# Editing a nanobody against a SnoaL-like domain-containing protein

The target is a SnoaL-like domain-containing protein from a Rhodobiaceae bacterium.

Target sequence: MSDNDEDIDIIKKLHNKYFELLSDNNMDELENLFSYPSAFKGFLNEIDIASDREDLKRVYEKLVSSAPQSDLDANITTSTELKNSIPYKLRDDTYVIIMEYSQYKEDKSEFFTGRACYLFTRSDDDWKISGVF

Starting binder, a nanobody numbered sequentially along its chain: QVQLVESGGGLVQAGGSLRLSCAASGITGNFLLMAWYRQDPGKQRALVARIGFLGSTYYDDSVKGRFTISRDNAKNTVHLQMNSLKPEDTAVYYCNAFRFIRREHYWGQGTQVTVSS

This is the structural model for those sequences.
Amino acid sequence: MSDNDEDIDIIKKLHNKYFELLSDNNMDELENLFSYPSAFKGFLNEIDIASDREDLKRVYEKLVSSAPQSDLDANITTSTELKNSIPYKLRDDTYVIIMEYSQYKEDKSEFFTGRACYLFTRSDDDWKISGVF
Amino acid sequence: QVQLVESGGGLVQAGGSLRLSCAASGITGNFLLMAWYRQDPGKQRALVARIGFLGSTYYDDSVKGRFTISRDNAKNTVHLQMNSLKPEDTAVYYCNAFRFIRREHYWGQGTQVTVSS
């Protein structure tokens, strides 16, 4: 297995762990997956920076609060499907994952398709998430 | 696994107050968002108030200035202080929490609030 294949496997596992922890609302463990500072955009009006573990909680609350009302409306039952997760090497210590996803109504009709970008950096042989866009 | 249990409902005269409480269990960590909804017979549940982990709030216009949502992260509870109650506030009130990324909502069983004139 090449060094690139090993890095890609680690980064994909880290990305999967990220979604697992978000799904369980496990912010304490989620904070361990990030380097600090980390940059965020998504639905935010401006780029925000999480400076440390406590700041990450603030950023995520702001991110969720900025979501479209259709995401927050409990009368709409939806699901999210992660369709593609494509890693791109920028440098030996830097990868990006471009993720495509679709969101569905309760009747399984698709109502949204989007993309998100995840930045991964390595320090001291330890891969971390450094940005979410 | 996740359980939300409401308490504090009941019968009160118009102008009175009630404090609703909801205790969450069966979770790892805290919910990022929690809310109170109300349901009138034959209608969908309607959002009354929502609160984030760090205390950001949203209120339906009909309850602004009268209701206050709050949470205690150490006890994993959320509360709705309902003041200046009106007969129109009569409904079943539900505690709600959701997981943002999966859009899954967890609901309590509801607590009846009845405001008599």
């Amino acid at each position: 297995m090449s060094d690139n294949d090993e890095d890609i496997d680690i980064i994909k596992k880290l990305h999967n762990k990220y979604f697992e922890l978000l799904s369980d609302n496990n912010m304490d463990e989620l904070e361990n997956l990030f380097s600090y500072p980390s940059a965020f955009k998504g639905f935010l009006n401006e780029i925000d920076i999480a400076s440390d573990r406590e700041d990450l909680k603030r950023v995520y609350e702001k991110l969720v609060s900025s979501a479209p009302q259709s995401d927050l409306d409990a009368n709409i039952t939806t699901s999210t499907e992660l369709k593609n997760s494509i890693p791109y090497k920028l440098r030996d210590d830097t990868y990006v994952i471009i993720m495509e996803y679709s969101q569905y109504k309760e009747d399984k009709s698709e109502f949204f398709t989007g993309r998100a970008c995840y930045l991964f950096t390595r320090s001291d042989d330890d891969w971390k998430i450094s940005g979410v866009f | 696994q996740v359980q939300l249990v409401e308490s504090g409902g009941g019968l009160v005269q118009a102008g009175g107050s009630l404090r609703l409480s909801c205790a969450a269990s069966g979770i790892t960590g805290n919910f990022l968002l929690m809310a109170w909804y109300r349901q009138d017979p034959g209608k969908q549940r309607a959002l009354v108030a929502r609160i984030g982990f760090l205390g950001s709030t949203y209120y339906d216009d009909s309850v602004k200035g009268r209701f206050t949502i709050s949470r205690d992260n150490a006890k994993n509870t959320v509360h709705l202080q309902m003041n200046s109650l009106k007969p129109e506030d009569t409904a079943v009130y539900y505690c709600n929490a959701f997981r943002f990324i999966r859009r899954e909502h967890y609901w309590g069983q509801g607590t009846q609030v009845t405001v008599s004139s």

All structures and binding outcomes here are computed rather than measured.

## Trial 1: phenylalanine 31 to tyrosine, glycine 52 to arginine, phenylalanine 100 to asparagine

Is the binder better, worse or tied with these three edits?

Result: Worse, by prediction. The binder's Phe100 rests against target Val64 and Ala67, while its Phe31 and Gly52 only graze the target. The variant cannot be placed reliably, so its contacts are unknown. Polar asparagine may suit that greasy patch poorly, but any of the edits could be responsible. The starting sequence remains the working design.

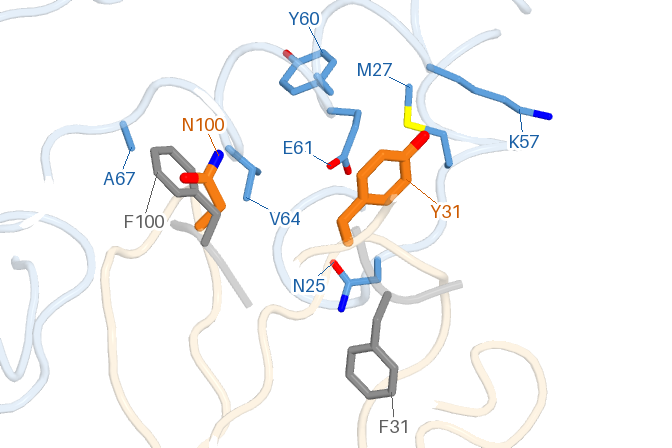
Binder edits phenylalanine 100 to asparagine and phenylalanine 31 to tyrosine, old side chains gray and new orange, with target residues including Asn25, Val64 and Ala67 in blue. Throughout, dashed lines are the polar contacts of just the one model drawn; the text follows the consensus of the predictions, so the two can differ.

## Trial 2: phenylalanine 100 to valine

Is valine at binder position 100 worth having?

Result: Probably not; binding is predicted to fall. No dependable bound structure emerges. Valine is hydrophobic but short, and probably cannot cover target Val64 and Ala67 as the ring does. Phenylalanine stays.

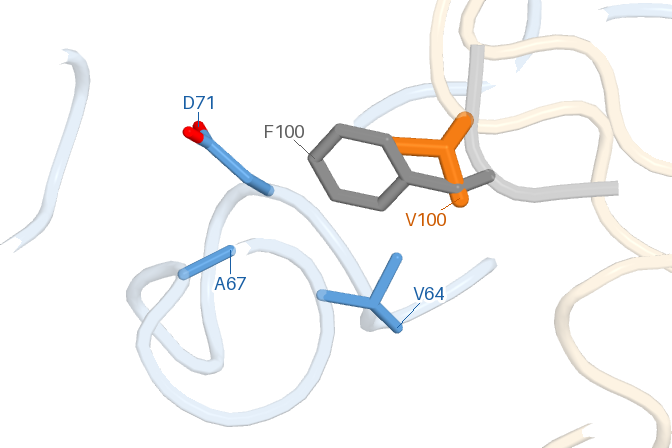
Phenylalanine 100 to valine, beside target Val64, Ala67 and Asp71.

## Trial 3: leucine 33 to tyrosine, phenylalanine 98 to tyrosine, arginine 102 to serine

Do these edits make binding tighter, looser or the same?

Result: Looser, in the model. Beforehand, the binder's Leu33 and Phe98 both touch target Leu72, and its Arg102 hydrogen-bonds to target Ser23. Hydroxyl groups may be unwelcome around that leucine, but the variant's placement is too uncertain to tell. All three edits are dropped.

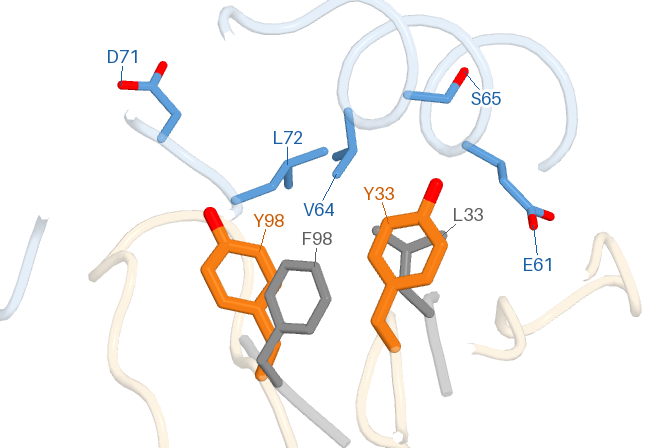
Leucine 33 and phenylalanine 98 each to tyrosine, near target Val64 and Leu72.

## Trial 4: isoleucine 101 to tryptophan

Is tryptophan here affinity-enhancing, affinity-reducing or affinity-neutral?

Result: Predicted to be affinity-enhancing. In the binder's third recognition loop, CDR3, Ile101 contacts target Phe19 and Leu22. Tryptophan keeps Leu22 and trades Phe19 for the target's Tyr60, Leu63 and Val64, suggesting that its broad double ring spans these helical residues better. Next door, binder Arg102 gains a hydrogen bond to the backbone of target Ser23 and a salt bridge to Asp24. Trp101 joins the working design.

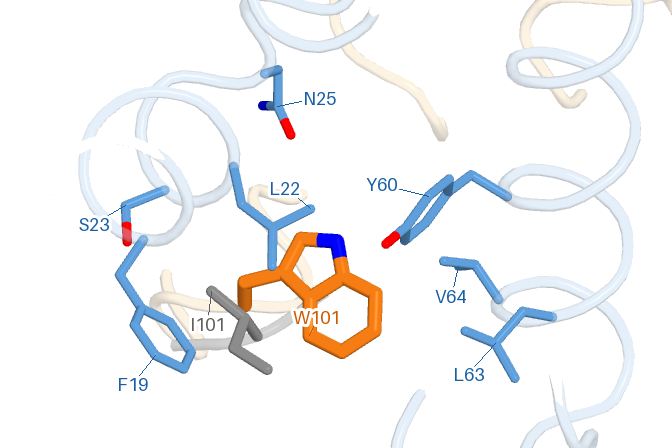
Isoleucine 101 to tryptophan, among target Phe19, Leu22, Tyr60, Leu63 and Val64.

## Trial 5: arginine 99 to lysine

Would lysine at position 99 hurt how the binder sticks?

Result: No, little effect is predicted. Binder Arg99 only brushes target Ser23, Asp24 and Asn25, whereas lysine forms a salt bridge with Asp24. The attraction may just repay the cost of pulling both charges out of water. The working design keeps arginine.

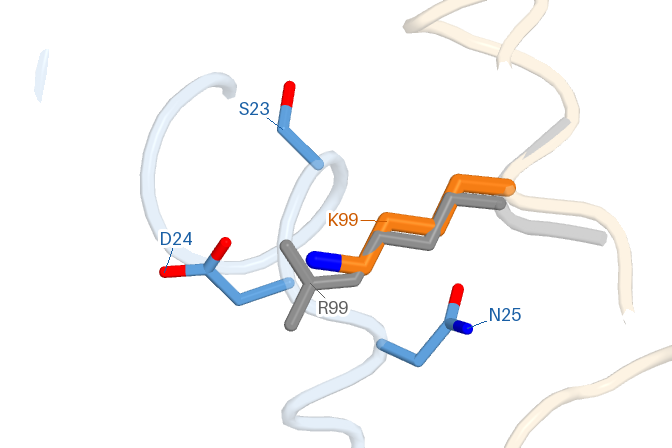
Arginine 99 to lysine, beside target Ser23, Asp24 and Asn25.

## Trial 6: leucine 54 to arginine, phenylalanine 100 to valine, tryptophan 101 to phenylalanine

Does this variant come out better, worse or tied?

Result: Far worse, by prediction. No trustworthy complex emerges. The edits shrink both binder rings that meet target Val64, and replace a leucine lying against target Lys57 and Arg58 with another positive charge. Lost packing and repulsion are both plausible causes. None of the edits is kept.

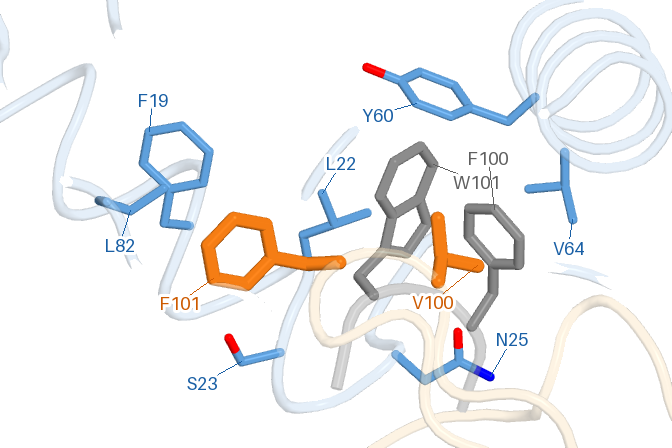
Tryptophan 101 to phenylalanine and phenylalanine 100 to valine, near target Leu22, Tyr60 and Val64.

## Trial 7: isoleucine 27 to asparagine, serine 56 to proline, phenylalanine 100 to tyrosine

Is this combination worth it?

Result: Not for binding; no real change is expected. Binder Tyr100 preserves the old ring's contacts and adds a hydrogen bond to target Asp71. Proline, lacking both a hydroxyl and a backbone NH, loses serine's bonds to target Glu61, and binder Tyr37 loses its bond to target Ala74. Binder position 27 hardly participates either way. Gains and losses may cancel, and the working design stands.

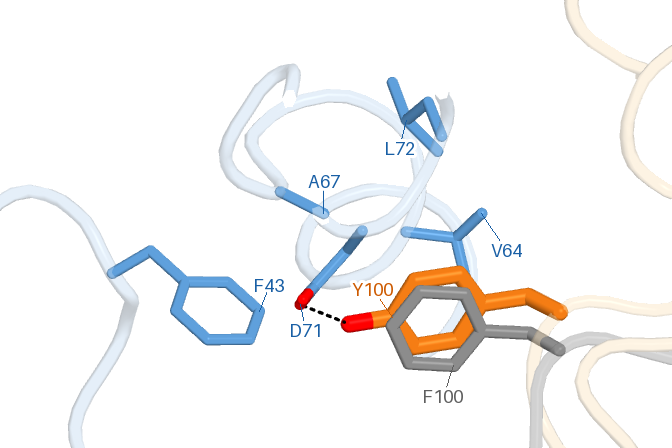
Phenylalanine 100 to tyrosine, with target Val64, Ala67, Asp71 and Leu72.

## Trial 8: phenylalanine 100 to tryptophan

What is the verdict on tryptophan at 100: tighter, looser or the same?

Result: Looser binding is predicted. The larger ring keeps target Val64 but leaves Ala67 and Leu72 for Leu22 and Phe43. Its binder neighbour Trp101 shifts off target Tyr60 and Leu63 toward Phe19. The two tryptophans seem to compete for space, and Phe100 stays.

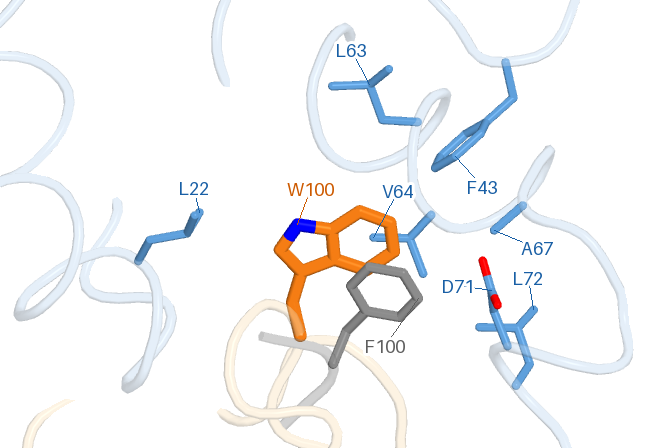
Phenylalanine 100 to tryptophan, among target Leu22, Phe43, Val64 and Leu72.

## Trial 9: glycine 29 to arginine, arginine 50 to glycine, leucine 54 to alanine

Do these edits enhance affinity, reduce it or leave it alone?

Result: They reduce predicted affinity. In the binder's CDR2, Gly50 loses arginine's contact with target Leu72, while Ala54 holds target Glu61 but no longer reaches Lys57 or Arg58. A new contact between binder Arg29 and target Asn26 apparently cannot make up for the trimmed side chains. The set is discarded.

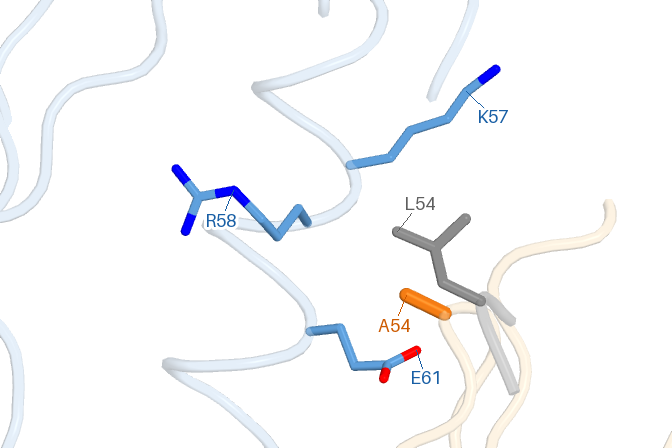
Leucine 54 to alanine, beside target Lys57, Arg58 and Glu61.

## Trial 10: phenylalanine 31 to asparagine, phenylalanine 53 to glutamine, phenylalanine 100 to leucine

Would replacing these three rings hurt binding?

Result: Yes, it is predicted to hurt. Binder Gln53 keeps the backbone bond to target Glu61 but loses Lys57. Binder Leu100 touches target Val64 and Asp71, giving up Ala67 and Leu72. The binder's Asn31 remains marginal, though its Asn30 gains hydrogen bonds to target Asn25. Lost aromatic packing may outweigh those bonds, and the working design is unchanged.

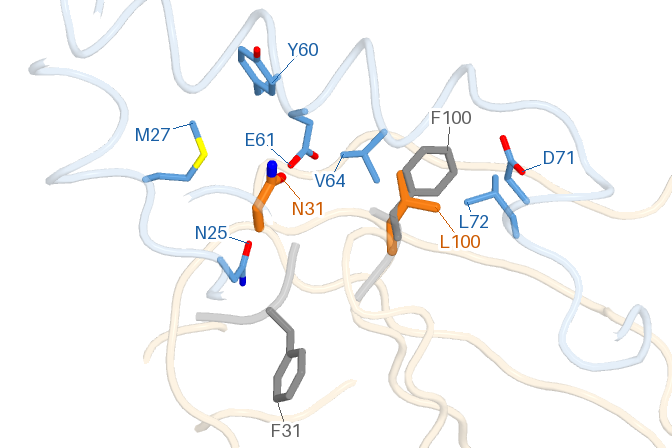
Phenylalanine 100 to leucine and phenylalanine 31 to asparagine, near target Asn25, Val64 and Asp71.

## Trial 11: threonine 28 to arginine, phenylalanine 100 to tyrosine, histidine 105 to phenylalanine

Better, worse or a tie for this trio?

Result: Worse, as modelled. Binder Arg28 forms salt bridges with target Glu20 and Asp24, and binder Phe105 extends histidine's contact with target Ala74 to Leu72 and Asp73. However, binder Tyr100 now holds only target Val64, and binder Arg50 leaves target Leu72. Central packing may matter more than these additions, although tyrosine kept that packing in trial 7 and cannot be blamed alone. Nothing carries forward.

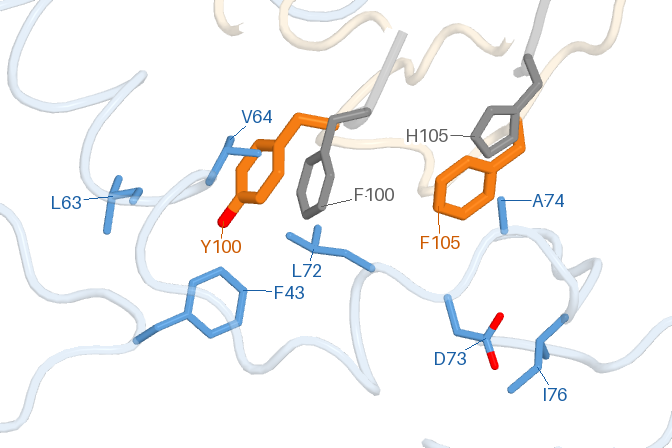
Phenylalanine 100 to tyrosine and histidine 105 to phenylalanine, with target Val64, Leu72, Asp73 and Ala74.

## Trial 12: threonine 28 to arginine, glycine 29 to asparagine, serine 56 to threonine

Are these edits worth making?

Result: Probably, yes; a gain in binding is predicted. Binder Thr56 retains serine's hydrogen bonds to target Glu61 and now presses against Glu61 and Ser65, plausibly through its extra methyl group. In the binder's CDR1, Arg28 has no stable partner, Asn29 skims target Asn25, and Phe31 gains contact with target Met27 and Tyr60. The credit cannot be divided, and all three edits enter the working design.

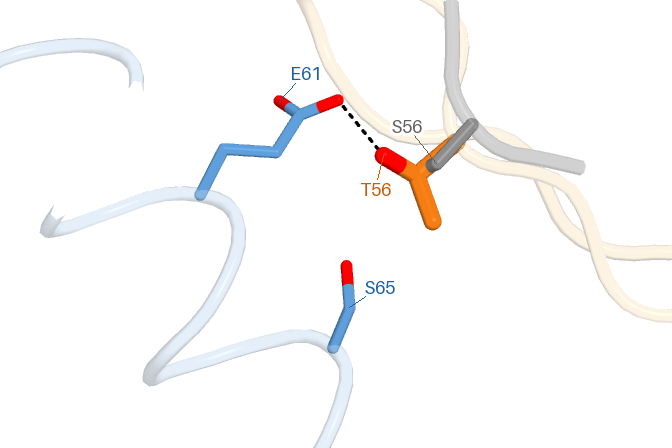
Serine 56 to threonine, beside target Glu61 and Ser65.

## Trial 13: tryptophan 101 to phenylalanine

Does phenylalanine at 101 give tighter, looser or the same binding?

Result: Looser, by prediction. The smaller ring keeps target Leu22 but exchanges Tyr60, Leu63 and Val64 for Phe19 and Leu82, resembling the original isoleucine. Binder Phe31 also loses its recent contacts. Tryptophan's reach seems to matter beyond simply being aromatic, and it stays.

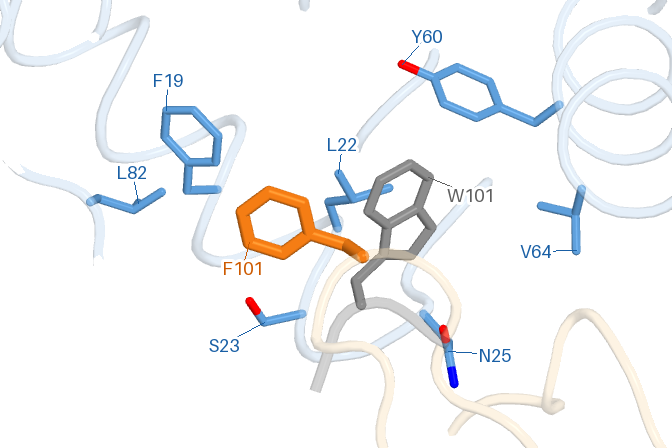
Tryptophan 101 to phenylalanine, among target Phe19, Leu22, Tyr60, Val64 and Leu82.

## Trial 14: leucine 32 to histidine

Is histidine at 32 affinity-enhancing, affinity-reducing or affinity-neutral?

Result: Roughly affinity-neutral, as computed. Where leucine scarcely meets target Asn25, histidine lies against it and hydrogen-bonds to the backbone of target Leu22. In a possible offset, binder Phe31 leaves target Met27 and Tyr60, and binder Leu54 leaves target Arg58. The edit is not adopted here.

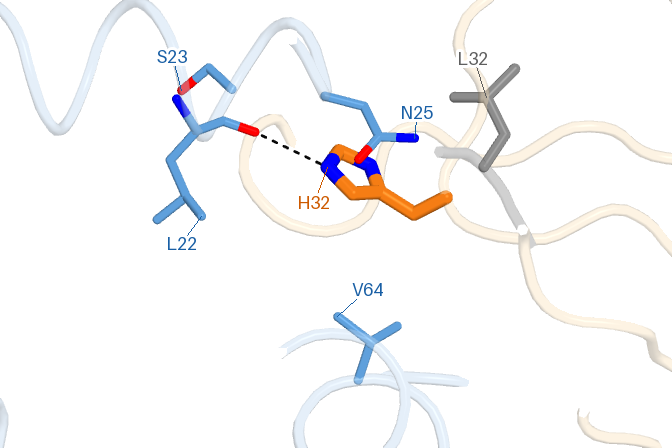
Leucine 32 to histidine, near target Leu22 and Asn25.

## Trial 15: leucine 32 to methionine, phenylalanine 100 to arginine, arginine 103 to histidine

Would these edits weaken the binder's hold?

Result: Yes, that is the prediction. Binder Arg100 keeps target Val64 but loses Ala67, Asp71 and Leu72. Binder His103 gives up arginine's salt bridge and backbone hydrogen bond with target Asp71, while reaching Thr78 and Thr80. Binder Met32 adds contact with target Asn25 and Val64, apparently too little to replace a ring and a charge pair. The working design stands.

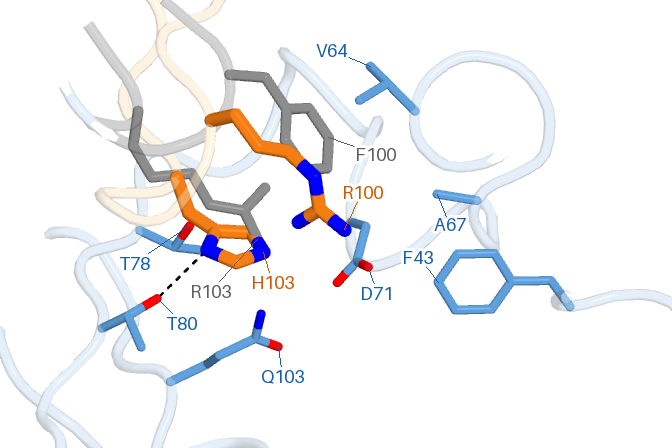
Arginine 103 to histidine and phenylalanine 100 to arginine, with target Val64, Asp71 and Thr80.

## Trial 16: leucine 32 to histidine, arginine 99 to lysine, arginine 102 to glutamine

Is this combination better, worse or a tie?

Result: Better, by prediction. Replacing two glancing contacts, binder His32 bonds to the backbone of target Leu22, and binder Lys99 pairs with target Asp24. Binder Gln102 adds a hydrogen bond to target Ser23, which arginine merely touches in the working design. Binder Phe53 settles onto target Asn25 and Met27, while the losses of trial 14 recur.

His32 and Lys99 each tied alone, so the gain may come from Gln102 or from the edits cooperating along this polar stretch. All three are carried forward.

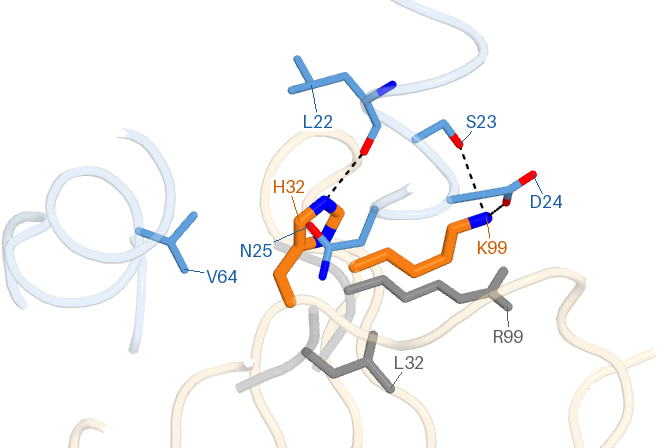
Leucine 32 to histidine and arginine 99 to lysine, beside target Leu22, Asp24 and Asn25.

## Trial 17: arginine 28 to threonine, threonine 56 to serine, glutamine 102 to arginine

Is it worth restoring these starting residues?

Result: Probably not; binding is expected to fall. Binder Arg28 by now has a salt bridge to target Asp24, which threonine loses. Binder Ser56 holds target Glu61 but not Ser65, and binder Arg102 swaps the hydrogen bond to target Ser23 for a bridge to Asp24. Binder Phe53 also lifts off target Asn25 and Met27. Several losses may add up, and the reversions are dropped.

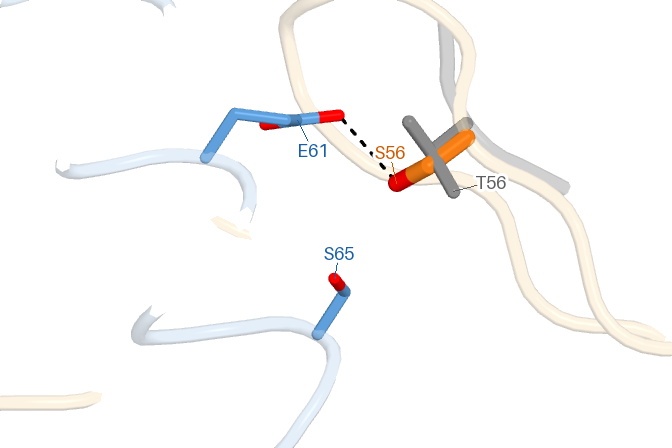
Threonine 56 to serine, beside target Glu61 and Ser65.

## The best design

The design from trial 16 is the best overall, predicted to bind far better than the start. It carries Arg28, Asn29, His32, Thr56, Lys99, Trp101 and Gln102.

Final sequence: QVQLVESGGGLVQAGGSLRLSCAASGIRNNFHLMAWYRQDPGKQRALVARIGFLGTTYYDDSVKGRFTISRDNAKNTVHLQMNSLKPEDTAVYYCNAFKFWQREHYWGQGTQVTVSS

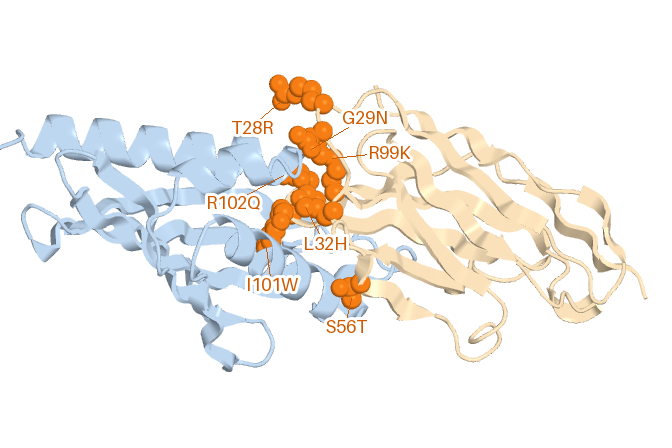
The whole final complex, target pale blue and binder pale orange, with side chains that differ from the start as orange spheres.

## What this target wants from a binder

The predictions favor two differently sized rings around target Val64. The binder's Phe100 extends to target Ala67 and Leu72, and its Trp101 spans target Leu22 and Tyr60. Single edits support both choices.

Around that core, they favor polar partners for the target's acidic residues: the binder's CDR2 backbone and Thr56 for Glu61, its Arg103 for Asp71, and its Arg28 and Lys99 for Asp24. Binder His32 and Gln102 supply hydrogen bonds at target Leu22 and Ser23, while binder Arg50, Phe53 and Leu54 provide bulk for packing. These preferences are less certain because they rest on grouped edits.

The predictions argue against shrinking either central ring, enlarging binder position 100 to tryptophan, or trimming positions 50 and 54 together. An extra salt bridge or hydrogen bond does not by itself promise a gain; the favored designs add such contacts while keeping the aromatic core in place.